# Shaping a minibinder against a Fur family regulator

Our target was a Fur family transcriptional regulator from Cytophagales, possibly just one domain of it: MPLTARINETLARHALRATPIRRQVLQVLLSRPYALSSNDIEQALGEAGIDRITLYRTLRTFEQQGVIHRVIDATDIIRYAACATGCTEHAHHDNHVHFKCTACQHTYCLNQVSIPPVVLPGRFQAERSDYLMSGVCSQCRPAA

We started from this 63-residue minibinder: GRSRFRRAINELSDEDFALFVYILDQAGGGDDDEEDDEELYRLFLRFLRYRPDYRRALRRRRQ

Modelled complex:
Amino acid sequence: MPLTARINETLARHALRATPIRRQVLQVLLSRPYALSSNDIEQALGEAGIDRITLYRTLRTFEQQGVIHRVIDATDIIRYAACATGCTEHAHHDNHVHFKCTACQHTYCLNQVSIPPVVLPGRFQAERSDYLMSGVCSQCRPAA
Amino acid sequence: GRSRFRRAINELSDEDFALFVYILDQAGGGDDDEEDDEELYRLFLRFLRYRPDYRRALRRRRQ
Repeated sequence: MPLTARINETLARHALRATPIRRQVLQVLLSRPYALSSNDIEQALGEAGIDRITLYRTLRTFEQQGVIHRVIDATDIIRYAACATGCTEHAHHDNHVHFKCTACQHTYCLNQVSIPPVVLPGRFQAERSDYLMSGVCSQCRPAA
Repeated sequence: GRSRFRRAINELSDEDFALFVYILDQAGGGDDDEEDDEELYRLFLRFLRYRPDYRRALRRRRQ
């Protein structure tokens, strides 16, 4: 499916009008295989792109409607990735592996890799699990 | 004017911008599809109340 069609379908699925700003921001997020900070998105849109508060509002709307989710990578910087099918307004896919590349510093959301189950002692009850790996990503490894 | 306050928001330090968006979130600010800047401007004036240095700079720009 072409990227433009994916963008419009995604926005419609989440009950969002396809404004030019929303299409531009989502296009940036969908065109890269790793999570992006607000600064990354701002830079990708360039000088004629978007002011800080408009981008903040757009990302907040996307997160609230389940279009994107926050990605855990052990830094203070908030990063976002487009959600796979099934995200809803307060439901996020937060039980999957994140991968921080030590060469390029990108953080990938590996949606197909589930967190291994862990048996907890006693009456400990987990409400959230995060699994962060560090290493060298496929883009930074020499071709096999 | 209203365009001047957006420039002032863009020029905020990362720390001050984080404070401003915290205030915006507490007020339940509108989504990105709203075109009325008057609510945003009112909230920016509230932010300036906590940060008097920005209020002074904004007043000087109006003169």

The site covered the target's Arg22 and Asp51, plus a helical stretch containing Arg52, Ile53, Thr54, Tyr56, Arg57, Thr58, Arg60, Thr61 and Gln64. Every structure and binding effect here was computed, not measured. Changes were always in the binder, and each variant was compared with the best design so far, the template.

## 1. N10S, D25E, L40V

Asn10, in helix 1, touched the target's Asp51 and Arg52. Asp25, in helix 2, bonded to its Tyr56 and Arg60, and Leu40, in helix 3, rested against its Ile53. Now, with these changes, predicted binding got worse. Glu25 lost the salt bridge and Val40 scarcely reached the target; either could have mattered.

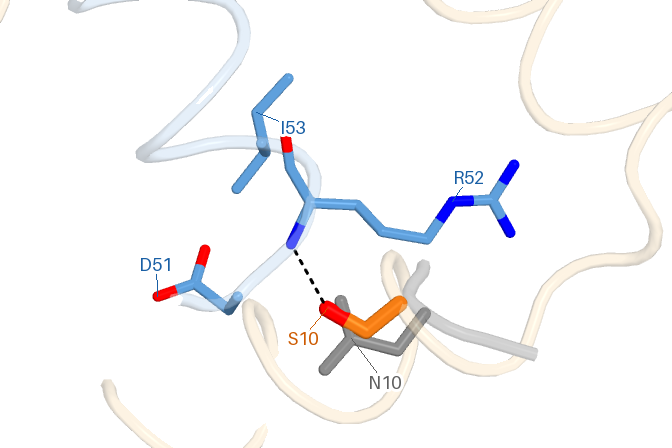
N10S beside target Asp51, Arg52 and Ile53, with the old side chain gray, the new orange and the target blue. In every panel, a dashed line is a polar contact in that particular model; some don't hold up in repeat predictions, and the text doesn't count them.

## 2. N10L, F17V, D32N, D33S

Besides Asn10, these replaced Phe17, which lay against target Arg52 and Ile53, and two loop aspartates paired with target Arg22 and Arg17. The predicted effect on binding was severely detrimental. No reliable complex emerged, perhaps because an aromatic contact and two salt bridges went at once.

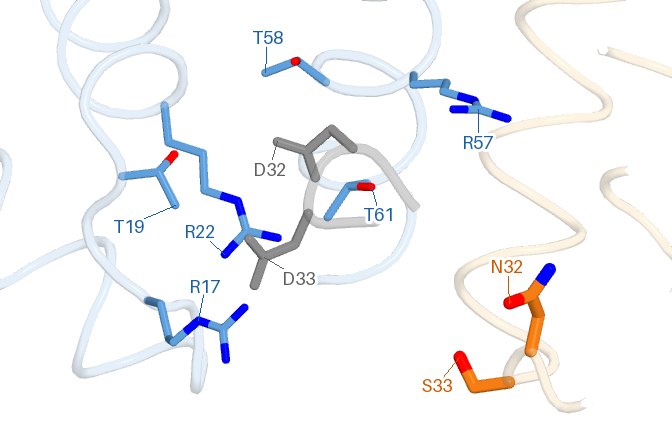
D32N and D33S with target Arg17, Arg22 and Arg57.

## 3. D25G, D31N, D32E

Asp25 held the target's Tyr56 and Arg60, while Asp31 and Asp32 both paired with its Arg22. For this variant, binding probably deteriorated. Glu32 kept its salt bridge, but Gly25 and Asn31 only grazed the target, suggesting that the missing carboxylates hurt.

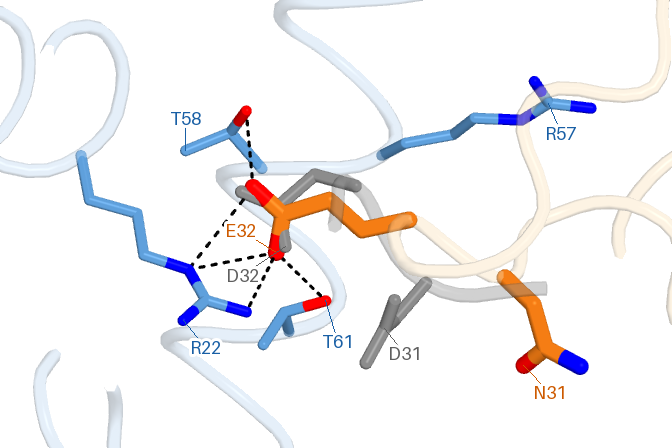
D31N and D32E with target Arg22, Arg57, Thr58 and Thr61.

## 4. R2P, R6K, N10S, G30A

Arg2 had no lasting contact. Arg6 bonded to target Asp51 and Thr54, Asn10 to Arg52, and the Gly30 backbone to Arg60. Here, predicted binding got better, and this became the template. Lys6 leaned on target Asp51 and Ile53, Ser10 bonded to the Arg52 backbone, and binder Asp31 and Asp37 engaged Arg57. That extra grip may have helped, though no single change could be credited.

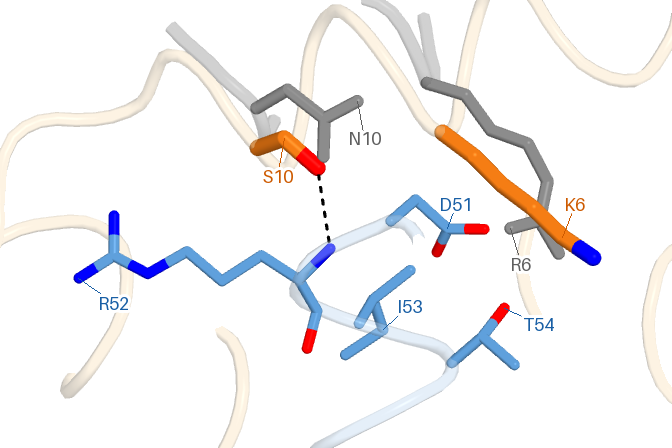
R6K and N10S with target Asp51, Arg52, Ile53 and Thr54.

## 5. D31S, E38D

Asp31 paired with target Arg22 and bonded through its backbone to Arg57; Glu38 had no regular partner. The computed effect on binding was roughly neutral, so the template stayed. Ser31 kept only the backbone bond, suggesting that this salt bridge was dispensable.

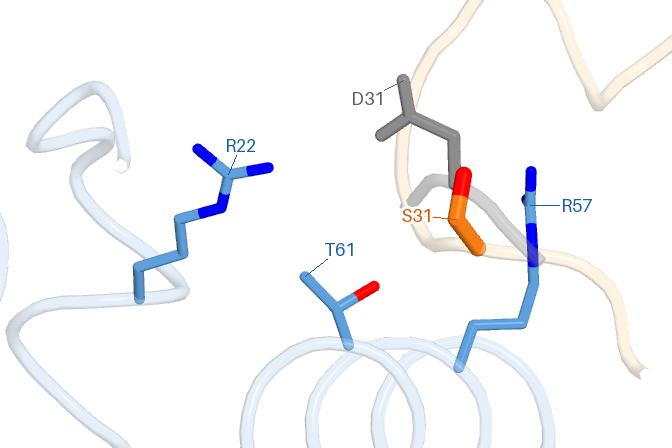
D31S with target Arg22, Arg57 and Thr61.

## 6. S10A, L12D, V21D, L24I

Ser10 and the Leu12 backbone bonded to target Arg52, while Val21 and Leu24 lay against Tyr56. For this variant, binding probably deteriorated sharply. The complex could not be modelled reliably. Aspartates at two formerly hydrophobic positions may have disturbed the fold or the interface.

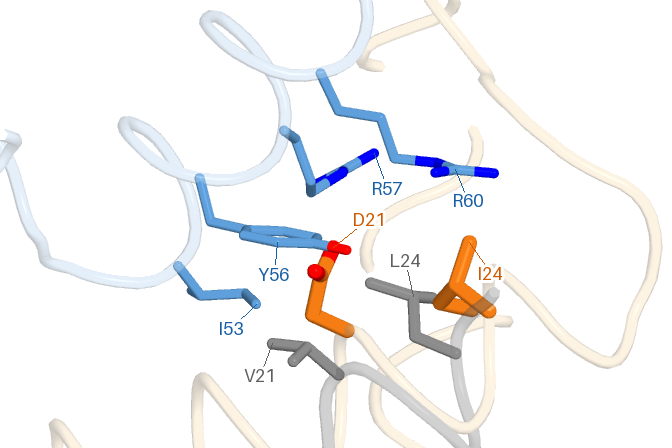
V21D and L24I with target Ile53, Tyr56, Arg57 and Arg60.

## 7. D32S, D33E

Asp32 paired with target Arg22 and hydrogen-bonded to Thr58; Asp33 engaged target Arg17 and Arg57. When it came to this pair, predicted binding got worse. Both replacements merely brushed the surface. The loop had apparently lost its anchor, which the extra reach of Glu33 did not restore.

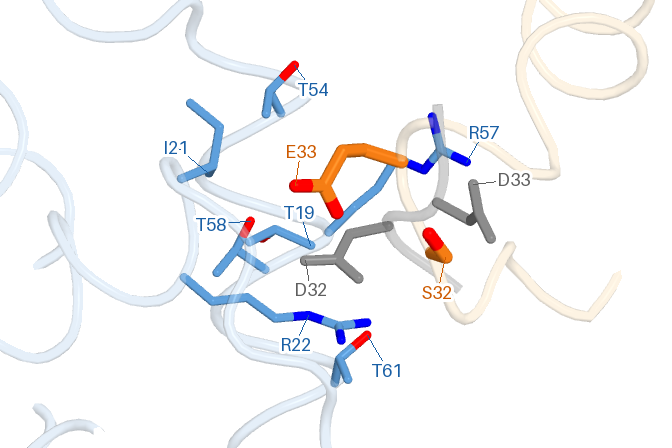
D32S and D33E with target Arg22, Arg57, Thr58 and Thr61.

## 8. G29L, R46E, R51A

The binder's Gly29, in the loop, and its Arg46 and Arg51, in helix 3, all lacked persistent contacts. The predicted effect on binding was favorable, and we had a new template. The Leu29 backbone bonded to target Arg57, and binder Leu24 regained contact with Ile53. Positions 46 and 51 still had no partners, but shedding positive charge plausibly suited this arginine-rich site.

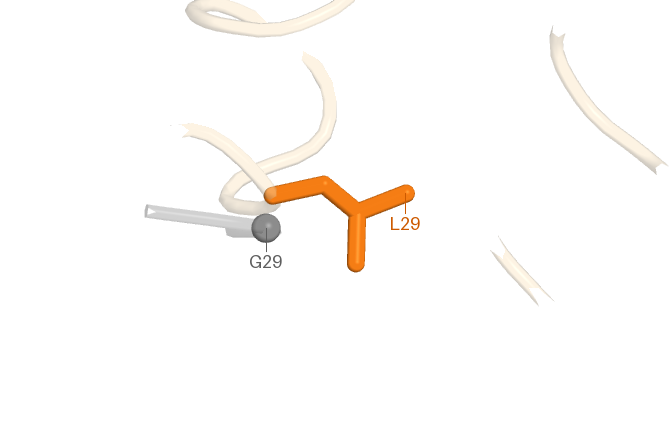
G29L, with no target residue near enough to draw.

## 9. D31S, D36L

Asp31 now held target Arg57 only through its backbone, and Asp36, in helix 3, just skimmed that arginine. For this variant, binding probably improved, so it became the template. Both replacements kept the same contacts, leaving the gain largely unexplained. D31S had been in a neutral variant earlier, which hinted at Leu36, although the backgrounds differed.

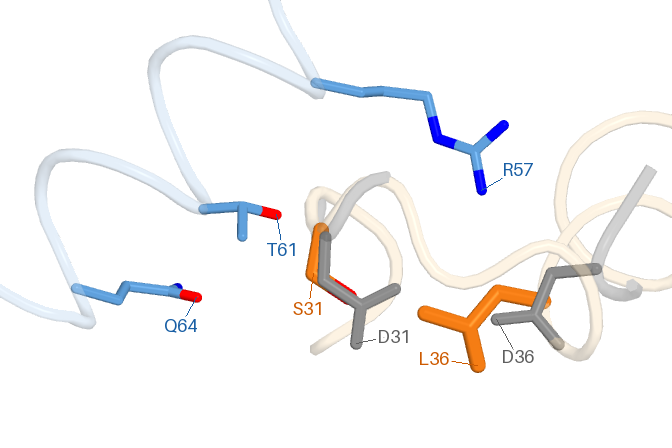
D31S and D36L with target Arg57, Thr61 and Gln64.

## 10. I9Y, F17P, L36F, D37E

Ile9 and Phe17 sat against target Ile53. Leu36 grazed Arg57, and Asp37 formed a salt bridge with it. With these changes, predicted binding got much worse. No dependable arrangement appeared. Proline could have distorted helix 2, and tyrosine might have crowded Ile53.

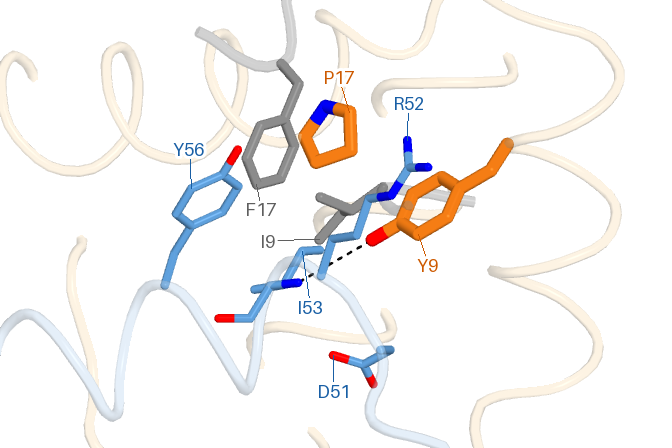
I9Y and F17P with target Asp51, Arg52, Ile53 and Tyr56.

## 11. K6N, F20W, V21L, A30L

Lys6 touched target Asp51 and Ile53, Phe20 skimmed Ile53, Val21 met Tyr56, and Ala30 met Arg60. The modelled effect on binding was detrimental. Asn6 gained hydrogen bonds to target Thr54 and Arg57, but Trp20 found no partner, and binder Ser10 and Asp25 each lost a hydrogen bond. The bulkier side chains may have nudged the helices out of position.

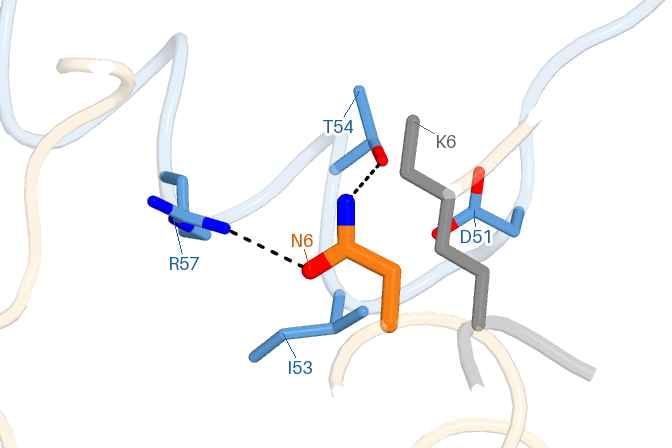
K6N with target Asp51, Ile53, Thr54 and Arg57.

## 12. D32E, L36V, L40M

Asp32 bonded to target Arg22 and Thr61, Leu36 grazed Arg57, and Leu40 pressed against it. For this variant, binding probably deteriorated. Yet Glu32 kept the salt bridge and Met40 added contact with target Ile53, so the contacts offered little explanation. Both variants carrying D32E had now fallen behind, tentatively favoring the shorter aspartate.

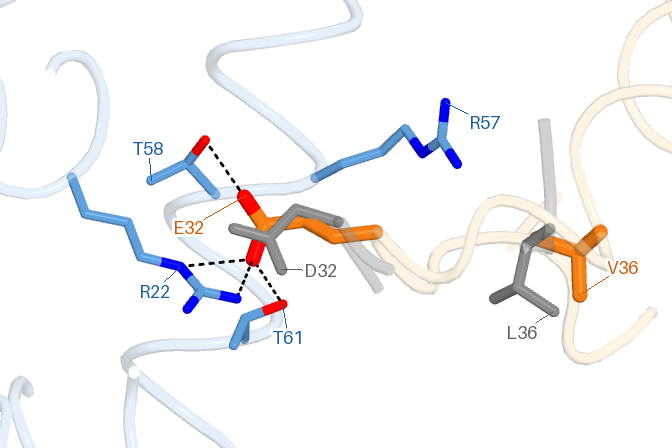
D32E and L36V with target Arg22, Arg57, Thr58 and Thr61.

## 13. V21A, S31A

Val21 rested on target Tyr56, and the Ser31 backbone bonded to Arg57. Now, with two alanines, predicted binding got far worse. Both contacts survived, though binder Lys6 and Asp25 lost some packing. Alanine may have covered the tyrosine ring poorly, but the size of the drop remained unexplained.

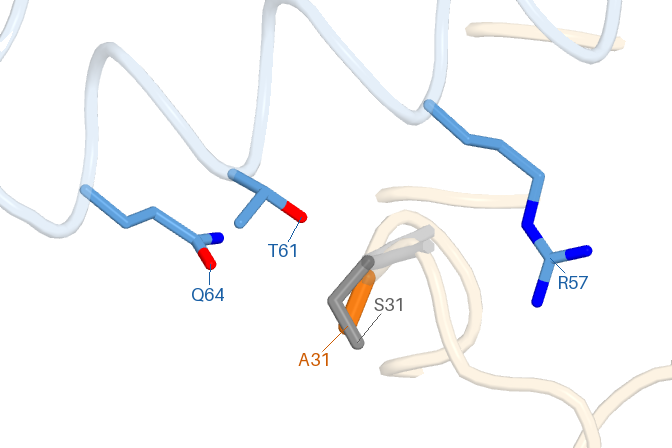
S31A with target Arg57, Thr61 and Gln64.

## 14. V21T, L40V

Again Val21 started against target Tyr56, with Leu40 against Arg57. The predicted effect on binding was about neutral, and we kept the template. Thr21 still met the ring, while Val40 hardly reached the arginine. Threonine shares valine's branched shape, so shape may have mattered more than strict hydrophobicity.

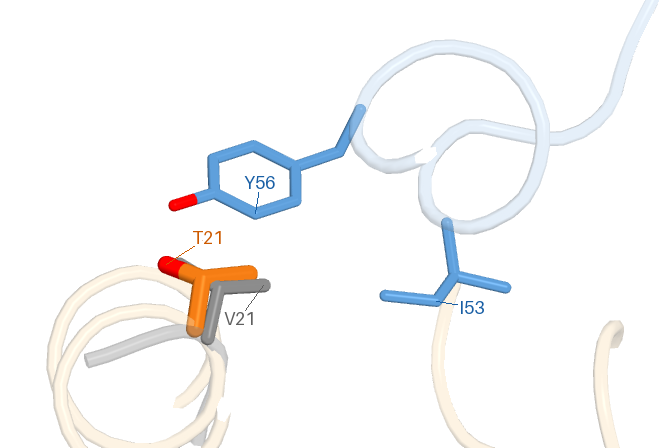
V21T with target Ile53 and Tyr56.

## 15. L12A, S31T, D33F, L40A

The Leu12 backbone bonded to target Arg52; the Ser31 and Asp33 backbones bonded to Arg57, which Leu40 also touched. For this variant, binding probably deteriorated greatly. No trustworthy complex was found. Trimming two leucines may have loosened the binder's core, and Phe33 may have reshaped the loop.

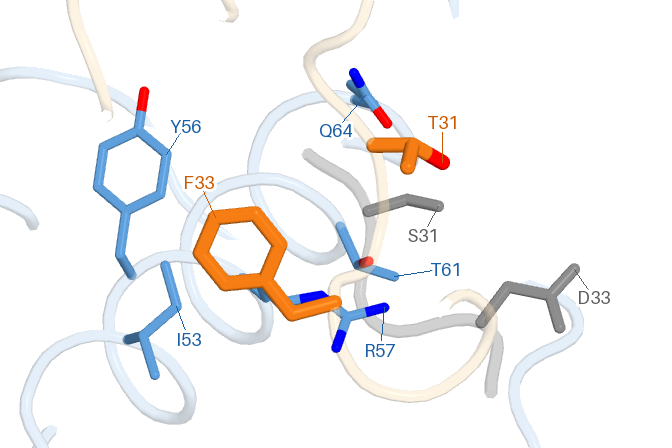
S31T and D33F with target Tyr56, Arg57, Thr61 and Gln64.

## 16. F17M, L40R

Phe17 lay against target Arg52 and Ile53, and Leu40 against Arg57. When it came to these changes, predicted binding got far worse. The binder shifted: Met17 extended to target Tyr56, Arg40 had no stable contact, and helix 1 lost several interactions. Repulsion between Arg40 and the target's Arg57 was one plausible cause.

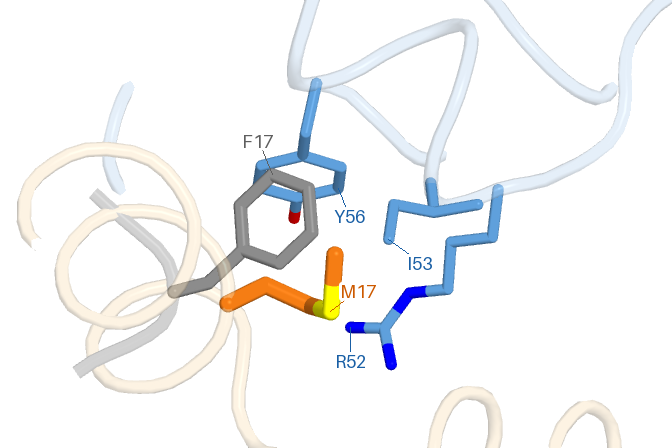
F17M with target Arg52, Ile53 and Tyr56.

## 17. I9V, E11Y, L29I, A30D

Ile9 touched target Ile53, and Ala30 touched Arg60, while Glu11 and Leu29 only brushed Arg52 and Arg57, respectively. The computed effect on binding was strongly detrimental. Aspartate near an arginine might sound attractive, but the complex could not be placed with confidence, leaving the cause unclear.

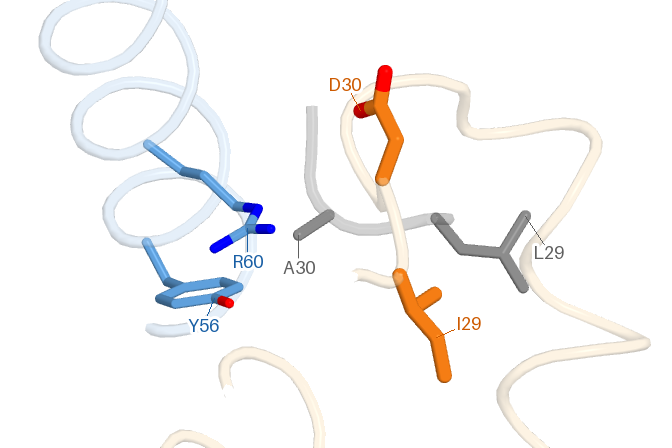
L29I and A30D with target Tyr56 and Arg60.

## What this target wants

Variant 9 finished best, with a confidently modelled interface and far better predicted binding than the start. It carried R2P, R6K, N10S, G29L, G30A, D31S, D36L, R46E and R51A: GPSRFKRAISELSDEDFALFVYILDQAGLASDDEELDEELYRLFLEFLRYAPDYRRALRRRRQ

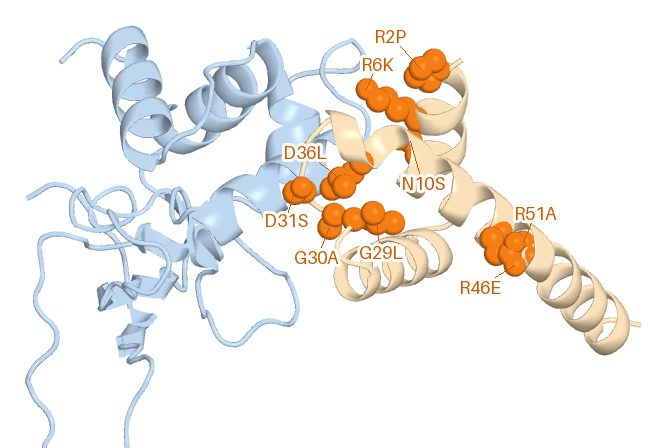
The final complex, with the target pale blue, the binder pale orange and side chains differing from the start as orange spheres.

The predictions favored a hydrophobic patch flanked by well-placed acids. Binder Ile9 and Phe17 covered target Ile53, while a small branched residue at 21, valine or threonine, suited Tyr56. Binder Asp14, Asp25, Asp32 and Asp37 paired with target Arg52, Arg60, Arg22 and Arg57, respectively. Ser10 and the Leu12 backbone also held target Arg52, and the backbone at binder positions 31 and 33 held Arg57.

Placement seemed to count for more than total charge, since the best design gave up aspartates at 31 and 36. The models argued against replacing Asp25 or Asp32, even with glutamate, losing the ring at 17, putting alanine or aspartate at 21, or placing arginine at 40. Because the changes always came in groups, each of those preferences remained an inference.